# Editing a nanobody against a bacterial nucleotidyl transferase domain protein

The target is a bacterial polymerase nucleotidyl transferase domain-containing protein, or possibly one domain of it: MVERIKLTELLKEFRTGLETVYGSQLKGLYLFGSYARGEQDEESDVDMLVVVNDFESYYAEIHRTGQLMSDLSLKYSVTLCEVFIKEADWRHGDTPFLMNVRSEAIAA

The starting binder is a 115-residue nanobody: QLQLVESGGGLVQAGGSMRLSCAASRNDLIKSMGWHRQAPGKQRELVAKIIGLQTKYADSVKGRFTISRDNTKNTVYLQMNSLKVEDTAVYYCAAKTILSKGYYWGQGTQVTVSS

The two are predicted to dock like this:
């Protein structure tokens, strides 16, 4: 579990790191899940939605950010979890996942 | 619904090795997969999990157990080496999807380590 002040620091570093990887292709970053709802416990992941302009391979994005994810998870002693979505899908999609995330997401 | 199908398990002598497998259906976006275990009279505890490229292990299994994942088949494996009697438990495959608030669980497989 990470304290609220440390969570804010983590999110700032994560955004800065993602801006380095994606530049203008980074379209949004949102906290969701138990930490967004205030329901986190010792086993909770820090769930982040990473909105990028476009990508062809979901797993390629996982690899592109792998070092950043590992470094921050170690530094803050948390499990950081990322979910990638294309900007068009985030803006216009109507899946149950997207409806749920929009209802609870906190811009980071 | 996400379905988890476990295989492996059984009886093994202390010091031996065993490999568990868990295959998940492809119709859900899975954010993490892993293994928990429950010994008689004890609470279910995390053994190992994979999120993205990261792994986590319980302290009691570090250096002896290895979790790995087949990205093309959505399958995770738990290689258990240097087994101890204390590792005797029902081992459950567990997964979280990006939609779920809790874990999806497999049926469990018994691992019994005899001295």
């Amino acid at each position: 579990m990470v304290e609220r002040i440390k969570l804010t620091e983590l999110l700032k570093e994560f955004r800065t790191g993602l801006e380095t990887v994606y530049g203008s292709q980074l379209k949004g970053l949102y906290l969701f899940g138990s930490y967004a709802r205030g329901e986190q416990d010792e086993e909770s992941d820090v769930d982040m939605l990473v909105v990028v302009n476009d990508f062809e391979s979901y797993y390629a994005e996982i690899h592109r950010t792998g070092q950043l994810m590992s470094d921050l998870s170690l530094k803050y002693s948390v499990t950081l979890c990322e979910v990638f979505i294309k900007e068009a899908d985030w803006r216009h999609g109507d899946t149950p996942f997207l409806m749920n995330v929009r209802s609870e997401a906190i811009a980071a | 619904q996400l379905q988890l199908v476990e295989s492996g398990g059984g009886l093994v002598q202390a010091g031996g090795s065993m490999r568990l497998s868990c295959a998940a259906s492809r119709n859900d976006l899975i954010k993490s997969m892993g293994w928990h275990r429950q010994a008689p009279g004890k609470q279910r505890e995390l053994v190992a999990k994979i999120i993205g490229l990261q792994t986590k292990y319980a302290d009691s299994v570090k250096g002896r157990f290895t979790i790995s994942r087949d990205n093309t088949k959505n399958t995770v494996y738990l290689q258990m080496n240097s087994l101890k009697v204390e590792d005797t438990a029902v081992y459950y495959c567990a997964a979280k999807t990006i939609l779920s608030k809790g874990y999806y669980w497999g049926q469990g497989t018994q691992v019994t380590v005899s001295s």

The site spans target helices (including Tyr58, Tyr59, Ser73 and Phe97), strands (Leu80, Cys81, Val83) and loops (Glu43, Asp45, Thr79). Numbering is sequential along each chain and follows no antibody scheme. Every structure and binding outcome here is computed, not measured. Each mutant is built from and compared with the incumbent, the best design so far.

## 1. Positions 31 and 98

The starting nanobody cannot be placed reliably on the target. What happens with arginine in place of Lys31 in its CDR1 loop and methionine in place of Ile98 in CDR3?

The mutant is predicted to bind more tightly and becomes the incumbent. Arg31 forms a salt bridge with target Asp47, and Met98 rests against target Tyr58 and Val83. Either the charge pair or the nonpolar contact could be responsible.

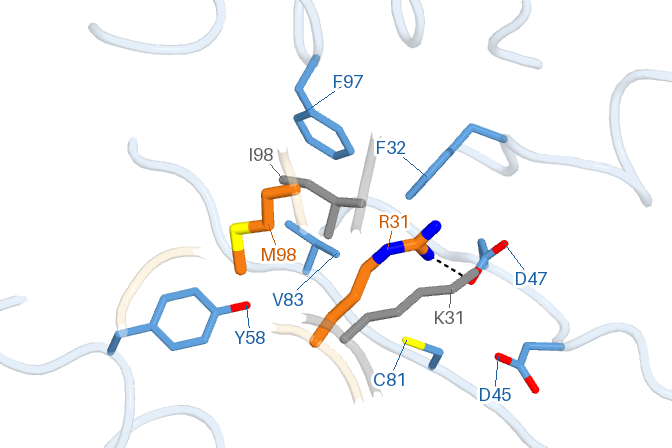
Arginine at 31 and methionine at 98 (orange) replace the old side chains (gray) near target Asp47, Tyr58 and Val83 (blue). Only one of the repeated predictions is pictured each time, with dashes for its possible hydrogen bonds; only those that persist from model to model count as bonds in the text.

## 2. Position 54

Gln54 in CDR2 hydrogen-bonds to target Ser73 and the backbone of target Leu80. What does tyrosine in place of Gln54 do?

It is predicted to destabilize the complex greatly, and the incumbent stays. No dependable binding arrangement emerges. Glutamine's flexible amide can donate and accept hydrogen bonds, probably in a geometry that tyrosine cannot copy.

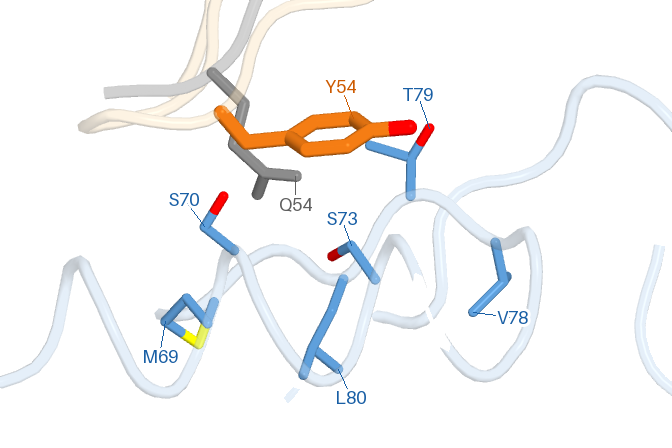
Tyrosine in place of Gln54, with target Ser73 and Leu80.

## 3. Position 51

Ile51 in CDR2 lies against target Thr79 and Cys81. How does its isomer leucine fare there?

This mutant is predicted to bind more weakly and is set aside. Leu51 keeps the Cys81 contact but loses Thr79. Moving the branch point apparently costs a contact without supplying another.

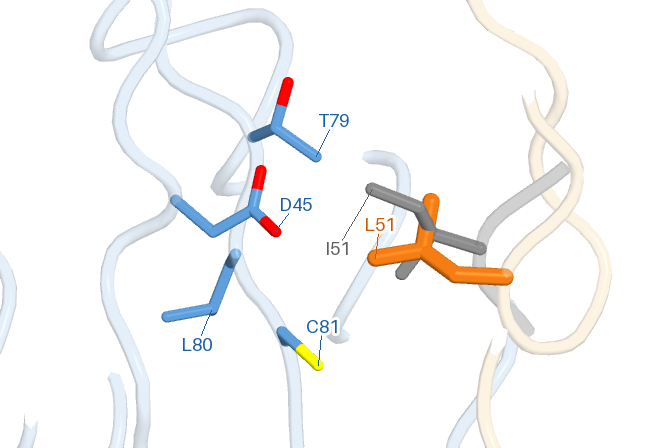
Leucine in place of Ile51, with target Thr79 and Cys81.

## 4. Positions 54 and 98

Binder Gln54 bonds to target Ser73 and Leu80, while Met98 meets target Tyr58 and Val83. What follows from phenylalanine in place of Gln54 and isoleucine in place of Met98?

The pair is predicted to destabilize the complex severely, and neither edit is kept. The nanobody's placement becomes uncertain. Phenylalanine cannot make glutamine's side-chain hydrogen bonds, a plausible cause, though both edits may contribute.

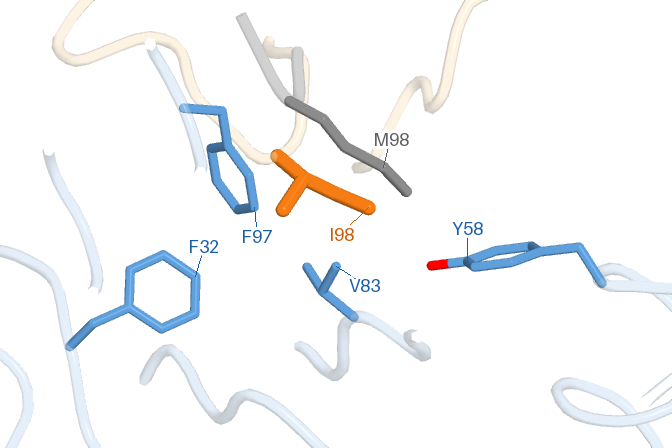
Isoleucine in place of Met98, laid onto the earlier design's pose, with target Tyr58 and Val83.

## 5. Positions 98 and 99

In CDR3, Met98 contacts target Tyr58 and Val83, and Leu99 grazes target Pro96 and Phe97. What about aspartate in place of Met98 with isoleucine in place of Leu99?

The mutant is predicted to bind far more weakly and is dropped. It has no reliable model to inspect. Burying aspartate's charge against a nonpolar patch is probably costly, but the edit at 99 may share the blame.

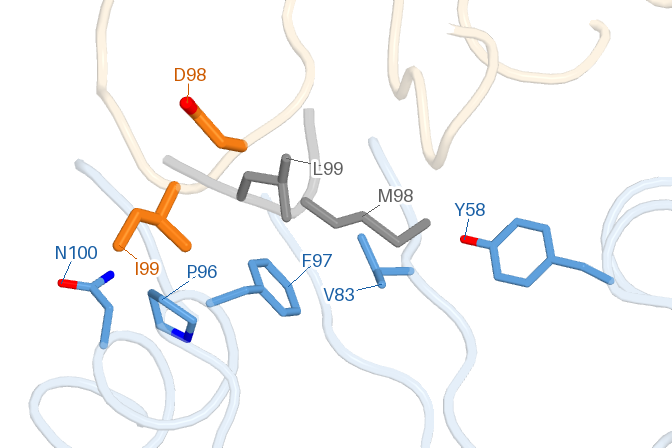
Aspartate at 98 and isoleucine at 99, with target Tyr58, Val83, Pro96 and Phe97.

## 6. Position 98

What does isoleucine in place of Met98 do alone, where methionine touches target Tyr58 and Val83?

The edit is predicted to destabilize the complex, so methionine stays. Ile98 touches the same partners, and binder Lys101 even gains a hydrogen bond to target Asn100, so the contacts do not explain the loss. Branching next to the backbone may fit poorly here. This reversal also indicates that Met98 contributes to the first mutant's gain.

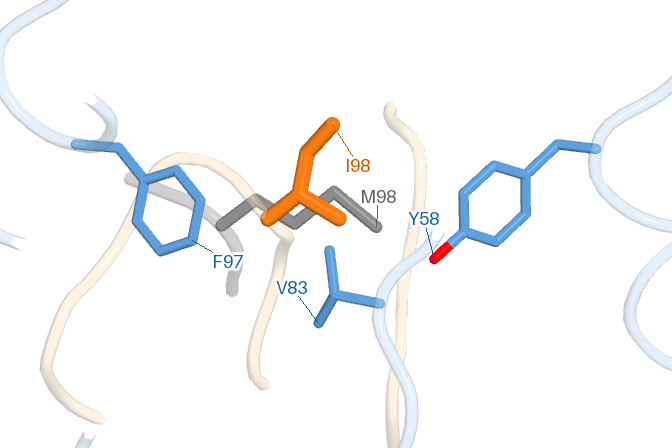
Isoleucine in place of Met98, with target Tyr58, Val83 and Phe97.

## 7. Positions 54 and 98

Consider threonine in place of Gln54, the partner of target Ser73 and Leu80, and tyrosine in place of Met98, beside target Tyr58 and Val83. How does the complex respond?

The mutant is predicted to bind much more weakly, leaving the incumbent unchanged. No convincing arrangement is found. Threonine may be too short for glutamine's bonds, and tyrosine too bulky for methionine's space; the effects cannot be separated.

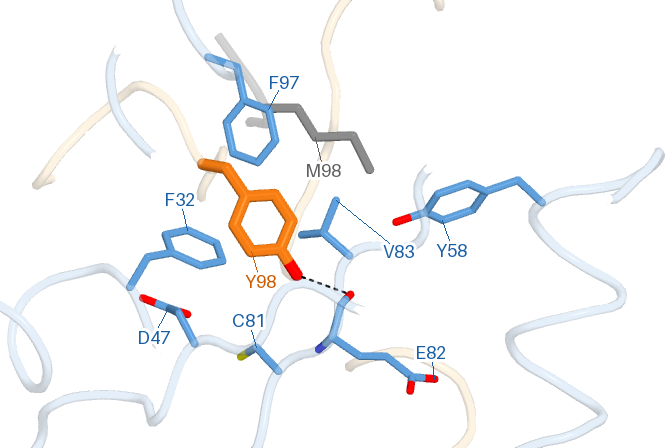
Tyrosine in place of Met98, with target Tyr58, Val83 and Phe97.

## 8. Positions 31 and 54

Binder Arg31 pairs with target Asp47, and Gln54 bonds to target Ser73 and Leu80. What comes of histidine in place of Arg31 and serine in place of Gln54?

Together they are predicted to destabilize the complex greatly, and both are discarded. The binding geometry is again unresolved. Histidine is mostly neutral and serine is short, so either may fail to replace the earlier polar contacts.

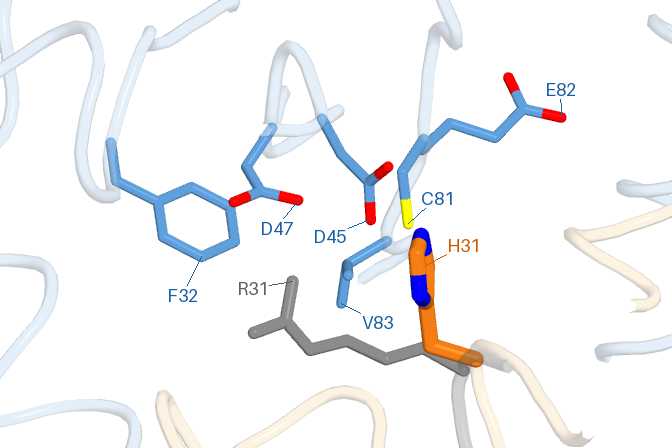
Histidine in place of Arg31, laid onto the earlier design's pose, with target Asp45, Asp47 and Cys81.

## 9. Position 98

With target Tyr58 and Val83 as methionine's neighbours, how does leucine in place of Met98 compare?

The mutant is predicted to bind about as tightly, and the incumbent keeps methionine. Leu98 reaches both neighbours, so sulfur seems dispensable. Unlike isoleucine, leucine and methionine are unbranched at the first side-chain carbon, which may explain their similar fit.

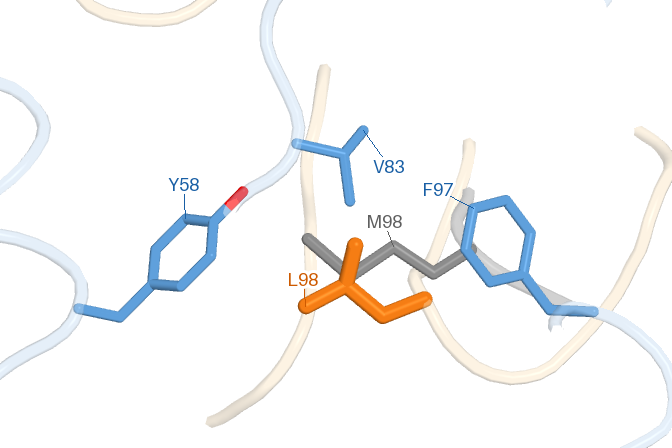
Leucine in place of Met98, with target Tyr58, Val83 and Phe97.

## 10. Positions 31 and 51

Binder Arg31 has its salt bridge to target Asp47, and Ile51 meets target Thr79 and Cys81. What results from tyrosine in place of Arg31 and valine in place of Ile51?

These edits are predicted to stabilize the complex, and both enter the incumbent. Tyr31 trades the salt bridge for contact with target Cys81, Val83 and Phe97, while Val51 keeps isoleucine's partners. Covering that nonpolar patch with a ring is a plausible source of the gain, although valine's share is unknown.

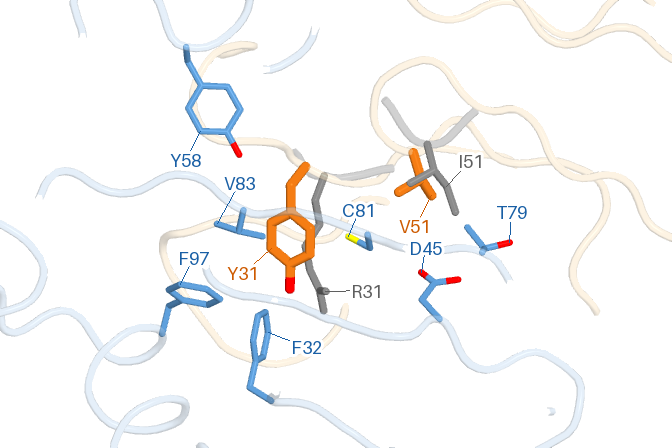
Tyrosine at 31 and valine at 51, with target Thr79, Cys81, Val83 and Phe97.

## 11. Position 54

Binder Gln54 still bonds to target Ser73 and Leu80. What is the effect of tryptophan in its place?

The nanobody is predicted to bind far more weakly, so glutamine remains. Trp54 leans on target Ser70, Ser73 and Leu74, and binder Lys49 gains contact with target Thr79. The added packing apparently cannot make up for the lost hydrogen bonding.

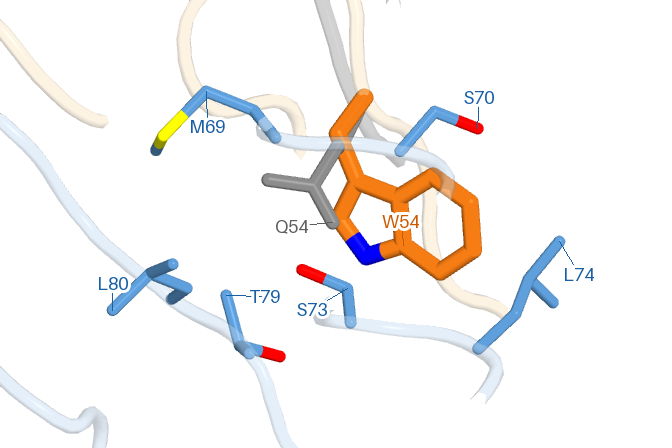
Tryptophan in place of Gln54, with target Ser70, Ser73 and Leu74.

## 12. Position 31

Binder Tyr31 covers target Cys81, Val83 and Phe97. What happens with the original lysine in place of Tyr31?

The reversal is predicted to destabilize the complex sharply and is not kept. Lys31 touches Cys81 and forms salt bridges with target Asp45 and Asp47, but the nanobody shifts. In CDR3, Lys96, Met98 and Lys101 lose contacts with target Asp45, Tyr58 and Asn100, respectively, while Met98 and Leu99 gain target Cys81 and Phe97. The ring seems to seat the binder better than the charge pairs do.

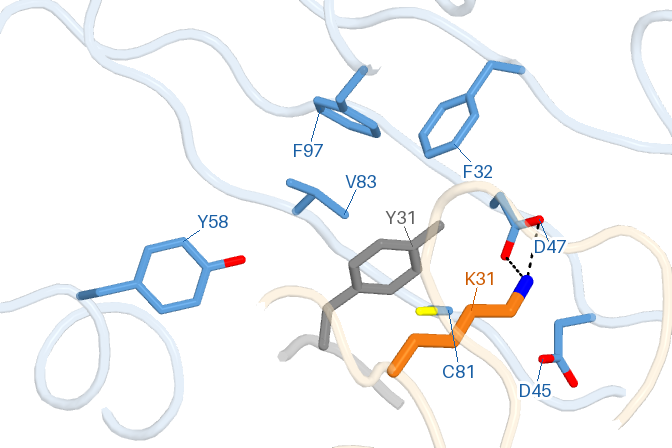
Lysine in place of Tyr31, with target Asp45, Asp47, Cys81, Val83 and Phe97.

## 13. Position 100

Ser100 in CDR3 only brushes target Pro96 and Phe97. What does isoleucine in place of Ser100 do?

The mutant is predicted to bind more tightly and takes over as incumbent. Ile100 makes equally faint contact, so its own packing does not explain the gain. Elsewhere, binder Asn71 touches and hydrogen-bonds to target Tyr59, and the backbone of binder Met98 bonds to target Thr95. The effect may be indirect, through loop shape.

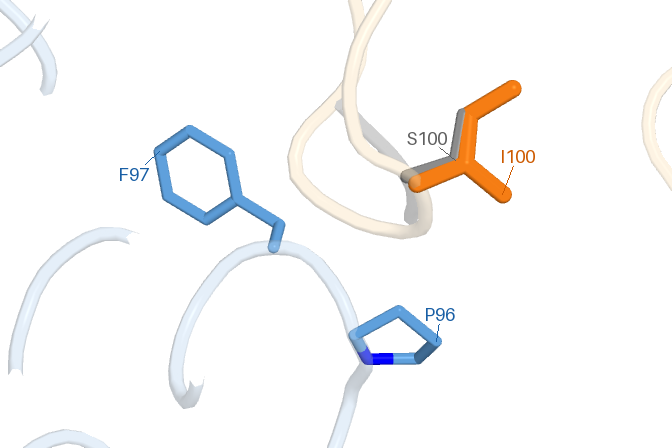
Isoleucine in place of Ser100, with target Pro96 and Phe97.

## 14. Positions 51 and 99

Binder Val51 touches target Thr79 and Cys81, and Leu99 now shares a backbone-to-backbone hydrogen bond with target Phe97. How do alanine in place of Val51 and phenylalanine in place of Leu99 fare?

They are predicted to destabilize the complex, and the incumbent stands. Ala51 reaches only Cys81, Phe99 lies against target Thr95, and binder Gln54 loses its bond to target Leu80. Alanine may underfill its space, or phenylalanine may disturb CDR3.

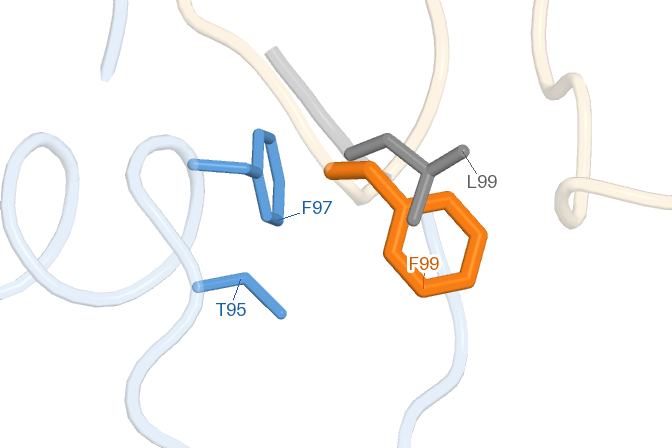
Phenylalanine in place of Leu99, with target Thr95 and Phe97.

## 15. Positions 31 and 96

Binder Tyr31 spans target Cys81, Val83 and Phe97, while Lys96 in CDR3 now just skims target Asp45. What about valine in place of Tyr31 and asparagine in place of Lys96?

This mutant is predicted to bind more weakly and goes no further. Val31 retains only Val83, and Asn96 has no lasting partner. Binder Val51 loses target Thr79, although binder Lys56 gains a salt bridge to target Asp45. Reduced coverage at 31 is a likely cause, but neither edit is isolated.

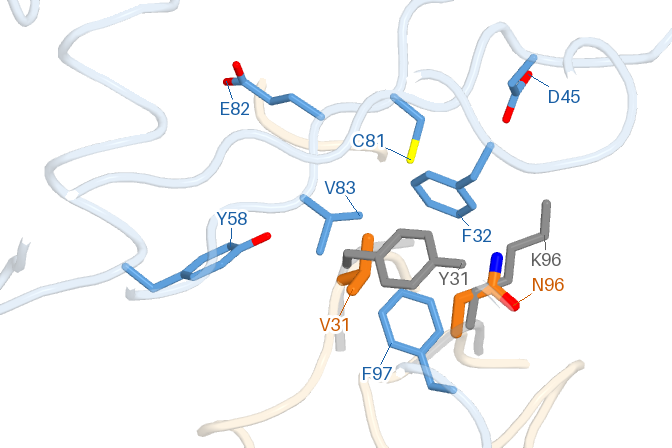
Valine at 31 and asparagine at 96, with target Asp45, Cys81, Val83 and Phe97.

## 16. Position 49

Lys49 in CDR2 forms a salt bridge with target Asp45. What follows from isoleucine in place of Lys49?

The edit is predicted to destabilize the complex, so lysine is retained. Ile49 hardly reaches Asp45, and binder Asn71 loses its hydrogen bond to target Tyr59. Binder Lys56 takes up a salt bridge to Asp45, apparently without fully replacing the missing one.

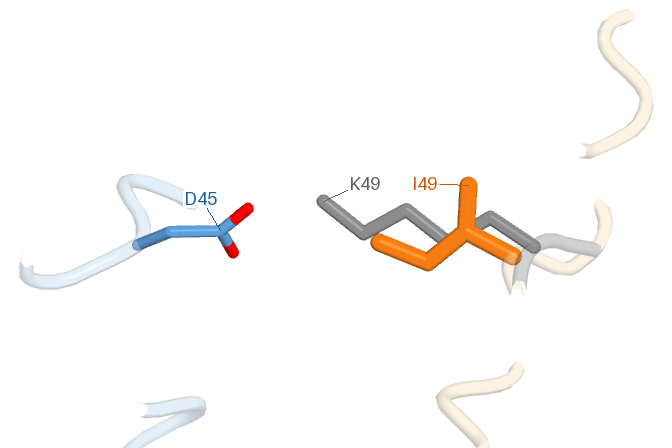
Isoleucine in place of Lys49, with target Asp45.

## 17. Position 51

Binder Val51 sits against target Thr79 and Cys81. How does methionine in place of Val51 compare?

The mutant is predicted to bind more tightly and becomes the incumbent. Met51 contacts target Asp45 and Cys81. Binder Lys56 now touches Thr79 and pairs with Asp45, and binder Lys73 meets target Tyr59. Meanwhile, binder Asn71 leaves Tyr59 and Gln54 loses its bond to target Leu80. A long, flexible side chain may allow a better overall fit that outweighs those losses.

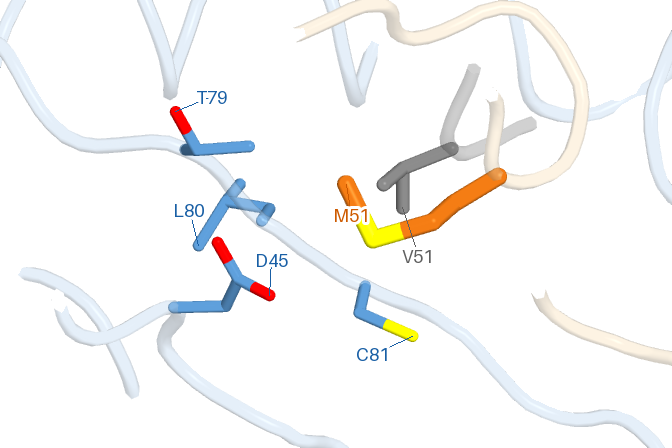
Methionine in place of Val51, with target Asp45, Thr79 and Cys81.

## What this target wants from a binder

The best design overall is mutant 17: QLQLVESGGGLVQAGGSMRLSCAASRNDLIYSMGWHRQAPGKQRELVAKIMGLQTKYADSVKGRFTISRDNTKNTVYLQMNSLKVEDTAVYYCAAKTMLIKGYYWGQGTQVTVSS

It differs from the start by Tyr31, Met51, Met98 and Ile100, and is predicted to bind far more tightly, with a confidently modelled interface.

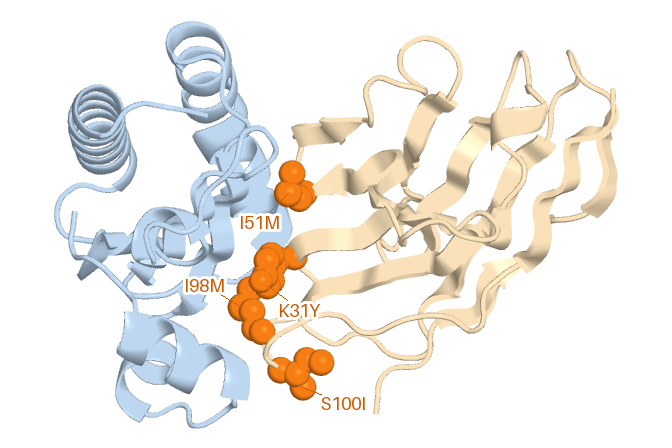
The final complex, with the target pale blue, the binder pale orange and side chains that differ from the start as orange spheres.

The predictions favor covering the target's nonpolar patch of Tyr58, Cys81, Val83 and Phe97 with tyrosine at binder position 31 and methionine or leucine at 98. They also favor flexible methionine at 51 and isoleucine at 100, the latter perhaps for loop shape.

Around that core, they favor glutamine at 54 to hydrogen-bond with target Ser73, and lysine at 49 to pair with target Asp45. Other modelled contacts are untested by edits: binder Lys56 with target Glu43, Asp45 and Thr79, binder Leu53 with target Ile62 and His63, and framework Arg69 and Lys73 with target Tyr59.

The predictions argue against replacing Gln54, since every mutant that does so, alone or with another edit, is expected to bind far more weakly. They also disfavor lysine at 31, leucine at 51 and isoleucine at 49 or 98, and, on the weaker evidence of paired edits, aspartate or tyrosine at 98 and small side chains at 31 or 51 (valine and alanine, respectively).